The surface this binder covers on the YwpF-like protein from Alkalihalobacillus is formed largely by a pair of helices and the loop between them. Hydrophobic side chains run along its middle, with glutamates and lysines at the edges and strands and loops to one side. The starting design, an 88-residue minibinder with three helices, lays its first two across this patch. Every structure and outcome described here is computed, not measured.

Target sequence: MKTFKLYSIYLLKGKSGKLTHYPLKLERGLIINMENSKQTWLIEAVVEKEQFAFFNEVQQEDKDLLIDVVISRKDNYPATLITKVSEITQLSSGISILMKGNLILGKDEVLEDVVEDLVDENYKGPEFIDEFKRRKANLTAHSQRTLDEVYEDLLKKDDYRLV

Starting binder: MSEKDKEFFKNIKKHLKLLKKIRELAKELGDDGFPYEELIEALLDIFEWRYENGDEGNEKKSIKRLKEMVKELEKRKEALKKKIEEKQ

In silico complex, binder last:
Amino acid sequence: MKTFKLYSIYLLKGKSGKLTHYPLKLERGLIINMENSKQTWLIEAVVEKEQFAFFNEVQQEDKDLLIDVVISRKDNYPATLITKVSEITQLSSGISILMKGNLILGKDEVLEDVVEDLVDENYKGPEFIDEFKRRKANLTAHSQRTLDEVYEDLLKKDDYRLV
Amino acid sequence: MSEKDKEFFKNIKKHLKLLKKIRELAKELGDDGFPYEELIEALLDIFEWRYENGDEGNEKKSIKRLKEMVKELEKRKEALKKKIEEKQ
Repeated sequence: MKTFKLYSIYLLKGKSGKLTHYPLKLERGLIINMENSKQTWLIEAVVEKEQFAFFNEVQQEDKDLLIDVVISRKDNYPATLITKVSEITQLSSGISILMKGNLILGKDEVLEDVVEDLVDENYKGPEFIDEFKRRKANLTAHSQRTLDEVYEDLLKKDDYRLV
Repeated sequence: MSEKDKEFFKNIKKHLKLLKKIRELAKELGDDGFPYEELIEALLDIFEWRYENGDEGNEKKSIKRLKEMVKELEKRKEALKKKIEEKQ
């Protein structure tokens, strides 16, 4: 079991067949890798009270929620998770949202995207390696191609009721 | 595009196919410490050296090593599946 500080959180919502990032104002948060056989991640996010109606609806309708989180510090790449809202707790100045889910995309997939992009852009030999290193130092997001593929796969499985 | 360039891209695509399988297997096993980034970087160094020097022997070695990694990860996956079934 490994616990990390949550730096930021975005909701991913489908629009015209593409995922769009919606930032949440995060007061504080934690993310926990349970390191169990089901590869479960727990996410606690303390957000504004105005978010209650949204998260309550997601929970009551038992919908699946895609999120992008940045762990520990702002210059880390985002991790993409498929989650369900497990618990909502009212606080004096906000709400605590507990989500449970699985990692879908991490750093390894971003690195693969860089390699594929460099092939498509015809980088070769030393130029390929130099550009890979430059892009690796500035990882910011998964490619839209990869996000769209994940979204299409999740829709096809009929196991998910995405927001 | 030169023949040298075509071979460079063909070589990368072959390795990437195996890399993706390795990543998927490591993820299924919950191996959060699997050194995937280091593996990619080591292979890119080989690809650069090969582009400059034309050494096809290293291509066969690196492909063989990746296939061996796939086999080992598949064995670990099968062993894990059996443990889960025995507990149910």

Each variant is built on the parent sequence, meaning the best design so far, and compared with it. Mutated positions always belong to the binder.

## Variant 1: Ile12Tyr, Glu37Ile, Glu52Tyr

Ile12 rests against the target's Val119 and Phe128, and Glu52 against its Pro126. Glu37 touches the target's Leu111 and forms salt bridges with its Lys107 and Lys136. The variant ranks far worse, and the parent stays. No reliable binding pose emerges, so lost charge pairing and crowding by tyrosine are only possible explanations.

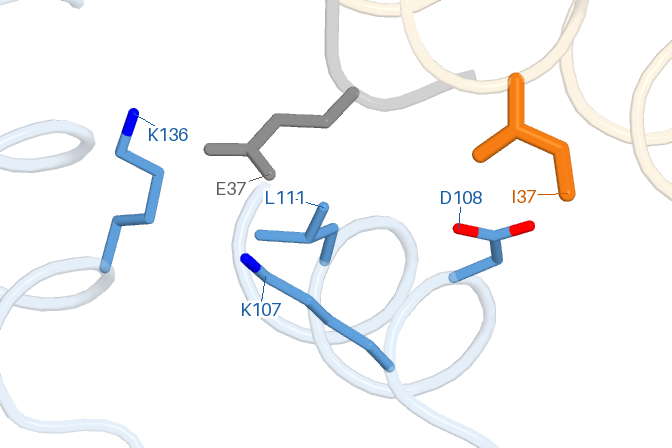
Glu37Ile, overlaid on the parent's pose near Lys107, Leu111 and Lys136, with the old side chain in gray, the new one in orange and target residues in blue. The close-ups each come from a single predicted structure, whose polar contacts are dashed; a bond that most other predictions lack is treated as absent in the text.

## Variant 2: Asp5Trp, Phe8Ala

Both residues touch the target's Lys124, and Phe8 also covers its Gly125 and Phe128. This pair is expected to make a weaker binder and is dropped. Trp5 reaches the target's Lys124 and Gly125, but Ala8 makes no lasting contact. The tryptophan probably cannot make up for the missing ring.

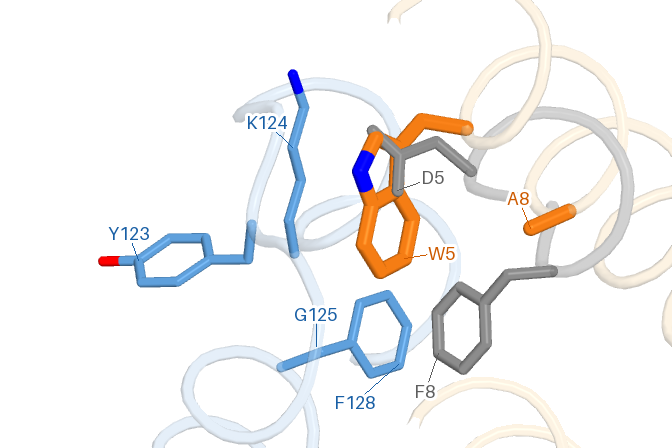
Phe8Ala and Asp5Trp beside the target's Lys124, Gly125 and Phe128.

## Variant 3: Lys27Arg, Glu41Asp

Lys27 hydrogen-bonds with the target's Gln39 and Ile104 and pairs with its Glu109, while Glu41 pairs with its Lys136. The modelled interaction gets stronger, and both mutations enter the parent sequence. Both salt bridges survive, and Arg27 trades the hydrogen bonds for contact with the target's Leu103. Arginine's broad tip may fit better here, though the shorter Asp41 could also be responsible.

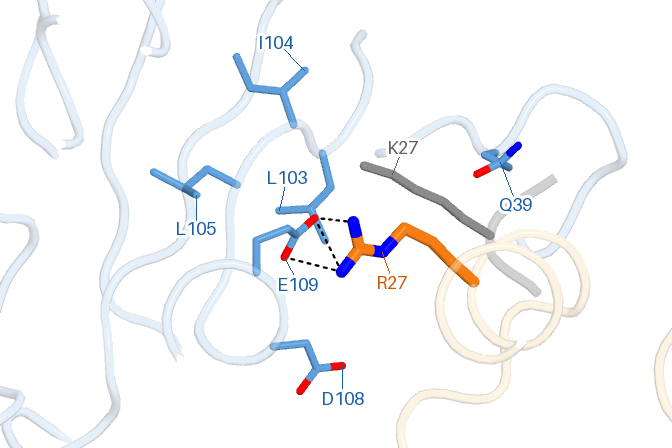
Lys27Arg among the target's Gln39, Leu103, Ile104 and Glu109.

## Variant 4: Phe9Asn, Leu80Phe

Phe9 lies over the target's Val119, Asn122, Tyr123 and Lys124. Leu80, on the binder's third helix, has no regular contact. The ranking hardly moves, so neither is adopted. Asn9 retains the target's Val119 and Lys124, and Phe80 grazes its Glu35. Either the ring at position 9 matters little or the changes offset each other.

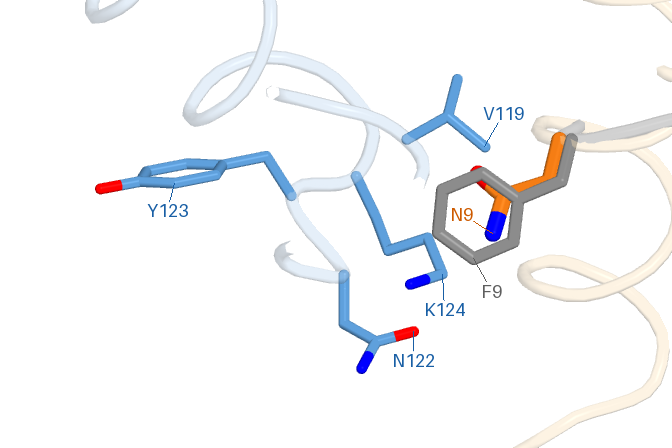
Phe9Asn near the target's Val119, Asn122, Tyr123 and Lys124.

## Variant 5: Lys21Arg, Ile40Leu

Lys21 does not engage the target, whereas Ile40 sits against the target's Leu111 and Phe132. Predicted binding is about the same, and the parent stands. Arg21 also stays clear, while Leu40 keeps both partners and adds the target's Val115. This greasy spot seems to accept either aliphatic shape.

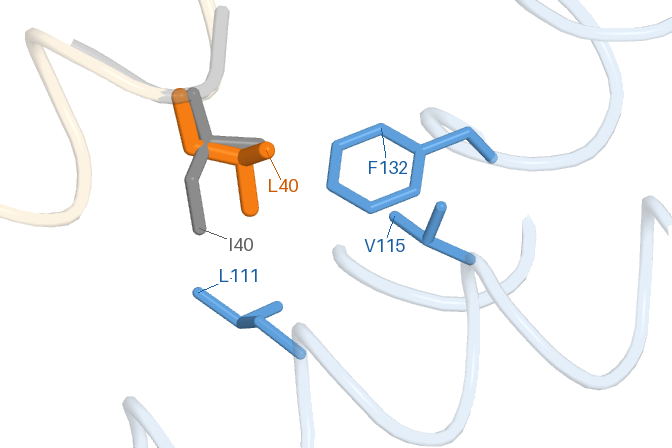
Ile40Leu with the target's Leu111, Val115 and Phe132.

## Variant 6: Glu37Arg, Asp41Leu

Glu37 pairs with the target's Lys107 and Lys136, and Asp41 shares that Lys136. Replacing both is computed to be strongly unfavorable, so the acids stay. Arg37 touches only the target's Leu111, and Leu41 meets its Phe132 and Lys136. The salt bridges from both positions are gone and a positive charge now sits near the lysines, which likely explains the decline.

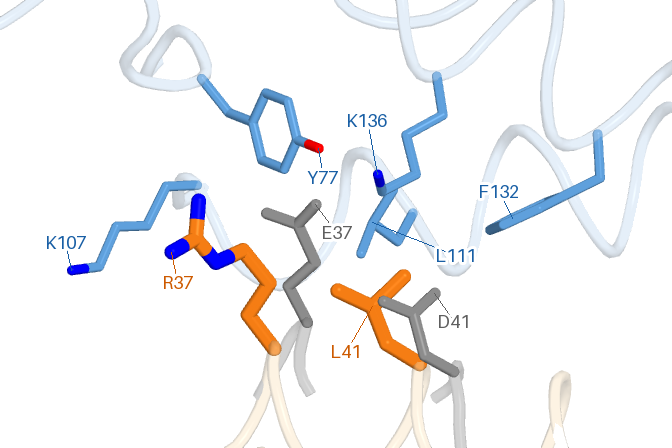
Glu37Arg and Asp41Leu near the target's Lys107, Leu111, Phe132 and Lys136.

## Variant 7: Arg23Phe, Glu37Met

Arg23 lies along the target's Asp108, Glu109 and Glu112, forming salt bridges with the glutamates. Glu37 pairs with the target's lysines. The result is expected to be a much weaker binder and is set aside. The binder shifts, bringing both new side chains against the target's Tyr77. Those charge pairs plausibly help hold the original pose.

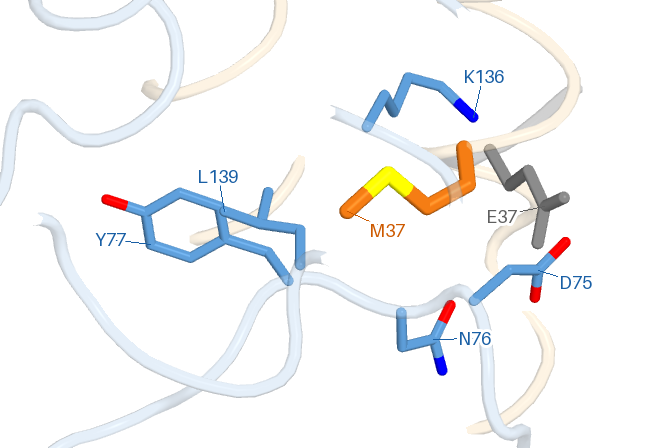
Glu37Met near the target's Tyr77 and Lys136, with the parent overlaid on the variant's pose.

## Variant 8: Gly30Tyr, Ile40Tyr

Gly30, in a binder loop, brushes the target's Lys2, Asn33 and Glu35. Ile40 contacts the target's Leu111 and Phe132. This variant ranks much worse and goes no further. Tyr30 meets the target's Glu35 and hydrogen-bonds to its Asn36 backbone, while Tyr40 swaps Leu111 for the target's Val115. Farther along, the binder's Glu48 and Glu52 lose the target's Pro126, suggesting that added bulk unseats the second helix.

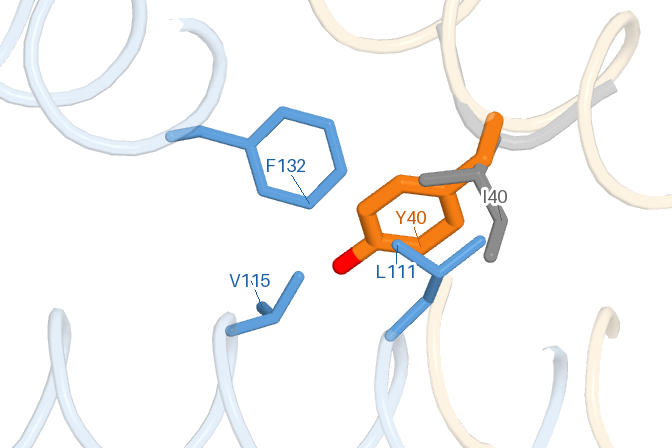
Ile40Tyr beside the target's Leu111, Val115 and Phe132.

## Variant 9: Lys20Arg, Arg27Phe

Lys20 touches the target's Glu112 and pairs with its Glu116. Arg27 contacts the target's Leu103 and Glu109. The modelled interaction gets far weaker, leaving the parent in place. There is no trustworthy pose to inspect. Since Arg20 preserves its charge, the loss of the salt bridge at position 27 is the likelier cause.

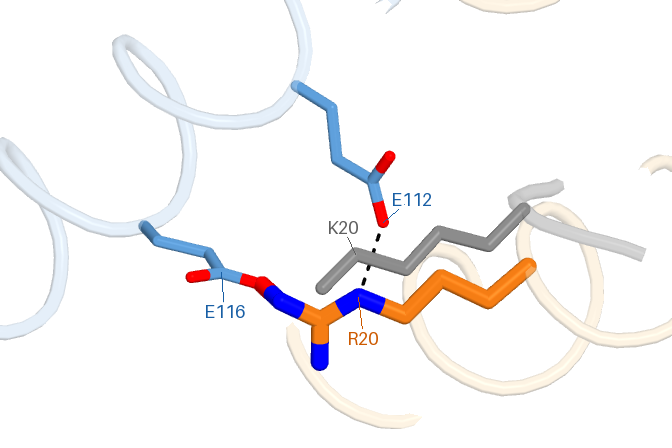
Lys20Arg with the target's Glu112 and Glu116.

## Variant 10: Arg27His, Tyr36Phe

Arg27 pairs with the target's Glu109, while Tyr36 lies against its Asp108 and Glu112, hydrogen-bonding to the latter. The combination is computed to be very unfavorable and is not kept. Again the binder's placement is uncertain. Histidine is shorter and mostly neutral, and phenylalanine lacks the hydroxyl, so either could leave a target acid without its partner.

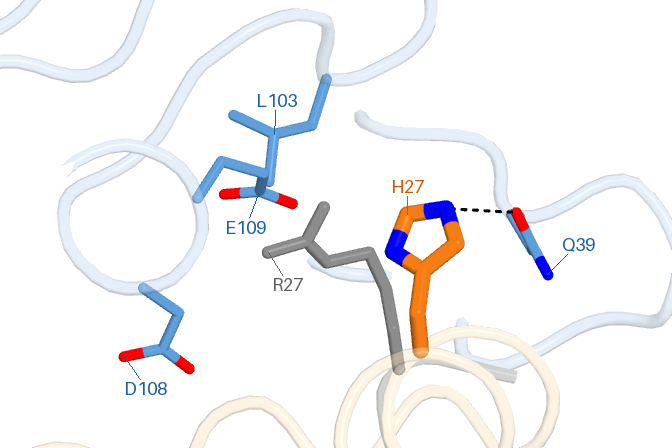
Arg27His near the target's Gln39, Leu103, Asp108 and Glu109.

## Variant 11: Asp45Asn, Lys77Arg, Leu80Phe

Asp45 just skims the target's Ile129, and neither Lys77 nor Leu80 makes a persistent contact. Together the mutations are expected to give a stronger binder, which becomes the parent sequence. Asn45 and Arg77 add no contacts, but Phe80 settles against the target's Asn36. Extending the interface may help, although Leu80Phe brought no gain alongside Phe9Asn, so the credit remains uncertain.

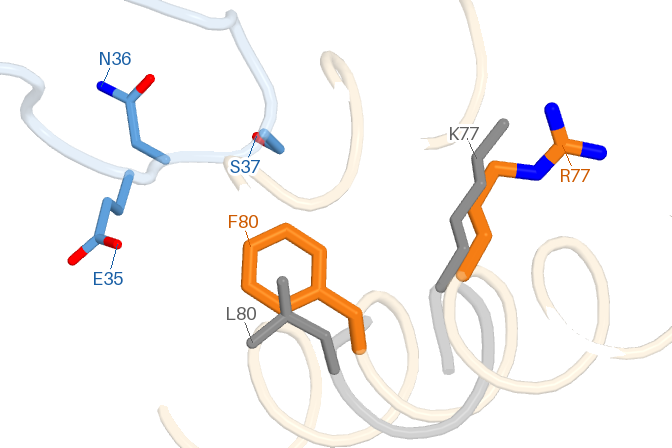
Leu80Phe and Lys77Arg with the target's Glu35, Asn36 and Ser37.

## Variant 12: Glu28Leu, Leu44Arg

Glu28 touches the target's Gln39, and Leu44 nestles among its Phe128, Ile129 and Phe132. The variant ranks far below the parent and is discarded. No dependable pose is found, but putting a charge into that hydrophobic cluster is a plausible cause.

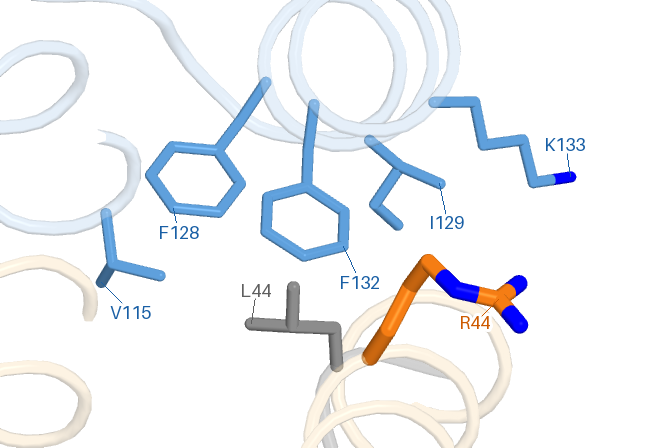
Leu44Arg among the target's Phe128, Ile129 and Phe132.

## Variant 13: Ile12Val, Glu48Ala

Ile12 contacts the target's Val119 and Phe128, and Glu48 leans on its Pro126 and Ile129. The modelled interaction is essentially unchanged, as is the parent. Val12 keeps only Val119, and Ala48 makes just fleeting contact around Pro126. Both positions appear to tolerate some trimming.

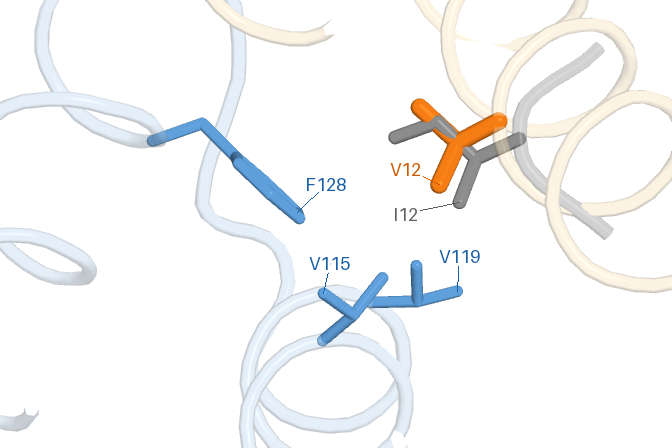
Ile12Val near the target's Val115, Val119 and Phe128.

## Variant 14: Phe8Ile, Leu19Ile, Glu48Leu

Phe8 covers the target's Lys124, Gly125 and Phe128, and Glu48 its Pro126 and Ile129. Leu19 has no steady partner on the target. This set is expected to bind much more weakly and is left behind. Leu48 keeps its predecessor's contacts and Ile19 still makes none, but Ile8 falls away from the target, as Ala8 did. The flat ring may be needed to reach this loop. The binder's Asp41 also loses its salt bridge.

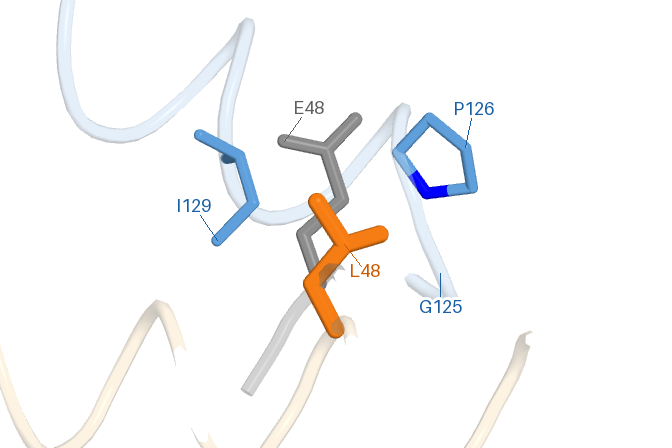
Glu48Leu beside the target's Gly125, Pro126 and Ile129.

## Variant 15: Phe9Asp, Asn58Pro

Phe9 spans the target's Val119 and its loop from Asn122 to Lys124, while Asn58 stays off the interface. The variant ranks about level with the parent, which is retained. Pro58 makes no contact. Asp9 still touches the target's Val119 and gains a salt bridge with its Lys124. Taken with Asn9, this suggests that position 9 can do without a ring.

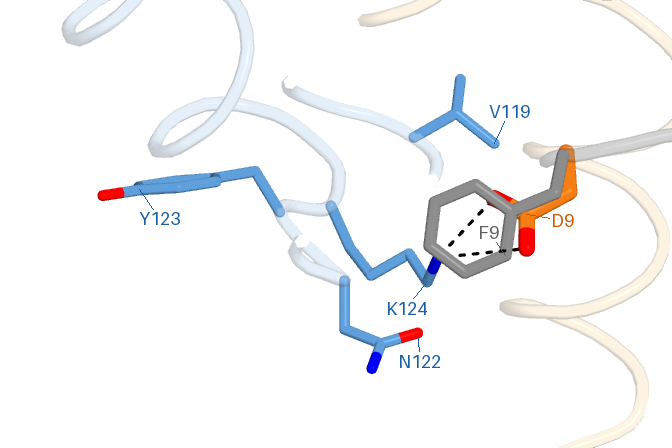
Phe9Asp with the target's Val119, Asn122, Tyr123 and Lys124.

## Variant 16: Ala42Glu, Ile84Glu

Ala42 has no regular target contact, and Ile84 rests on the target's Ser37. The pair is computed to be favorable and joins the parent sequence. Glu42 stays off the target, but Glu84 hydrogen-bonds to both the side chain and backbone of that serine. A carboxylate probably suits this polar loop better than isoleucine does, though an indirect effect of Glu42 is possible.

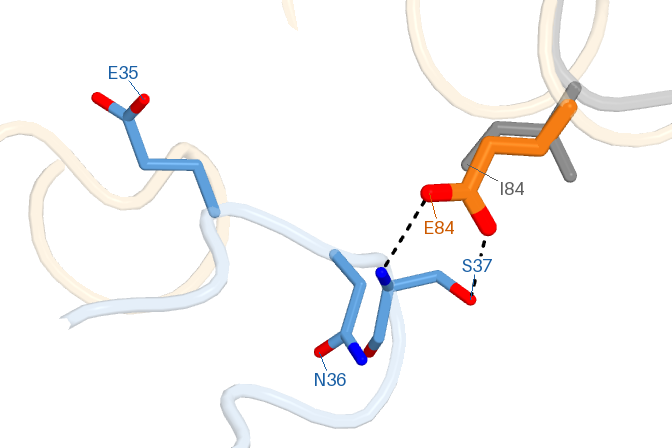
Ile84Glu at the target's Glu35, Asn36 and Ser37.

## Variant 17: Lys13Ile, Glu37Asp

Lys13 only grazes the target's Val119, while Glu37 bridges its Lys107 and Lys136. The modelled interaction weakens sharply, and the parent stays. No convincing pose is obtained. Aspartate keeps the charge but may be too short to reach both lysines, although Ile13 could share the blame.

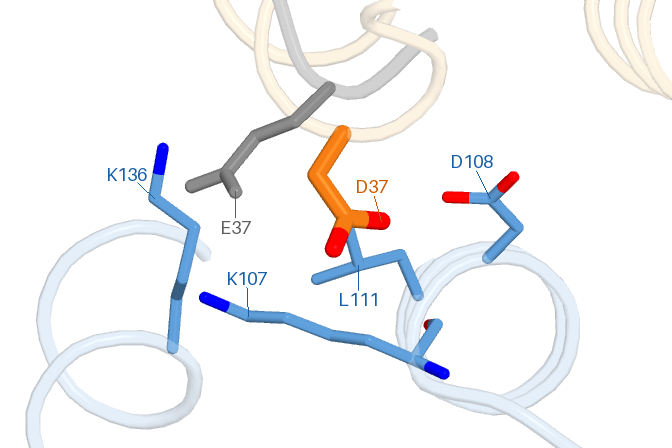
Glu37Asp, overlaid on the parent's pose near the target's Lys107, Leu111 and Lys136.

## What this target wants

The best design is variant 16, which carries Lys27Arg, Glu41Asp, Ala42Glu, Asp45Asn, Lys77Arg, Leu80Phe and Ile84Glu. It ranks far better than the starting design, and its interface is predicted with confidence.

Final binder: MSEKDKEFFKNIKKHLKLLKKIRELARELGDDGFPYEELIDELLNIFEWRYENGDEGNEKKSIKRLKEMVKELEKRREAFKKKEEEKQ

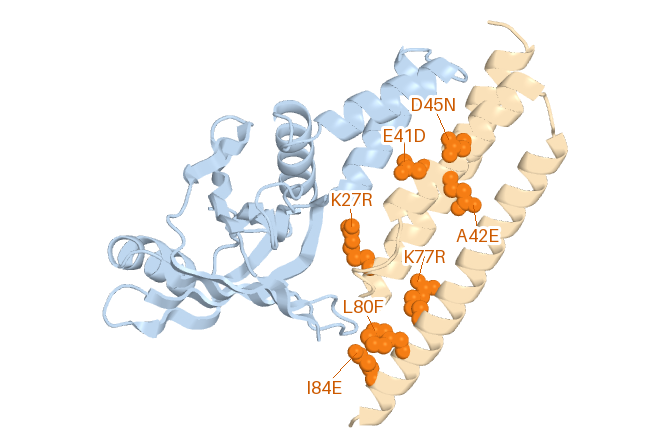
The final complex, with the target in pale blue, the binder in pale orange and side chains that differ from the start as orange spheres.

Because mutations always came in groups, conclusions about single positions are inferences. The predictions favor a hydrophobic center bordered by matched charges. On the binder, that means a ring at position 8 over the target's Gly125 and Phe128, and medium-sized aliphatic side chains at 12, 40 and 44 against its Val119, Leu111, Phe128 and Phe132.

The target's acidic stretch, from Asp108 to Glu116, is met by the binder's Lys20, Arg23, Arg27 and the hydroxyl of Tyr36. The target's Lys107 and Lys136 call for the binder's Glu37, supported by an acid at 41. Every variant that replaces Glu37 ranks far worse, even the one with aspartate. On the binder's third helix, the favored designs bring Phe80 and then Glu84 against the target's loop at Asn36 and Ser37.

Binder position 9 appears to accept small polar residues, and 48 an alanine. The predictions argue against tyrosine at 12 or 40, a charge at 44, removing the ring at 8, and trading the salt bridges at 23, 27, 37 and 41 for uncharged side chains.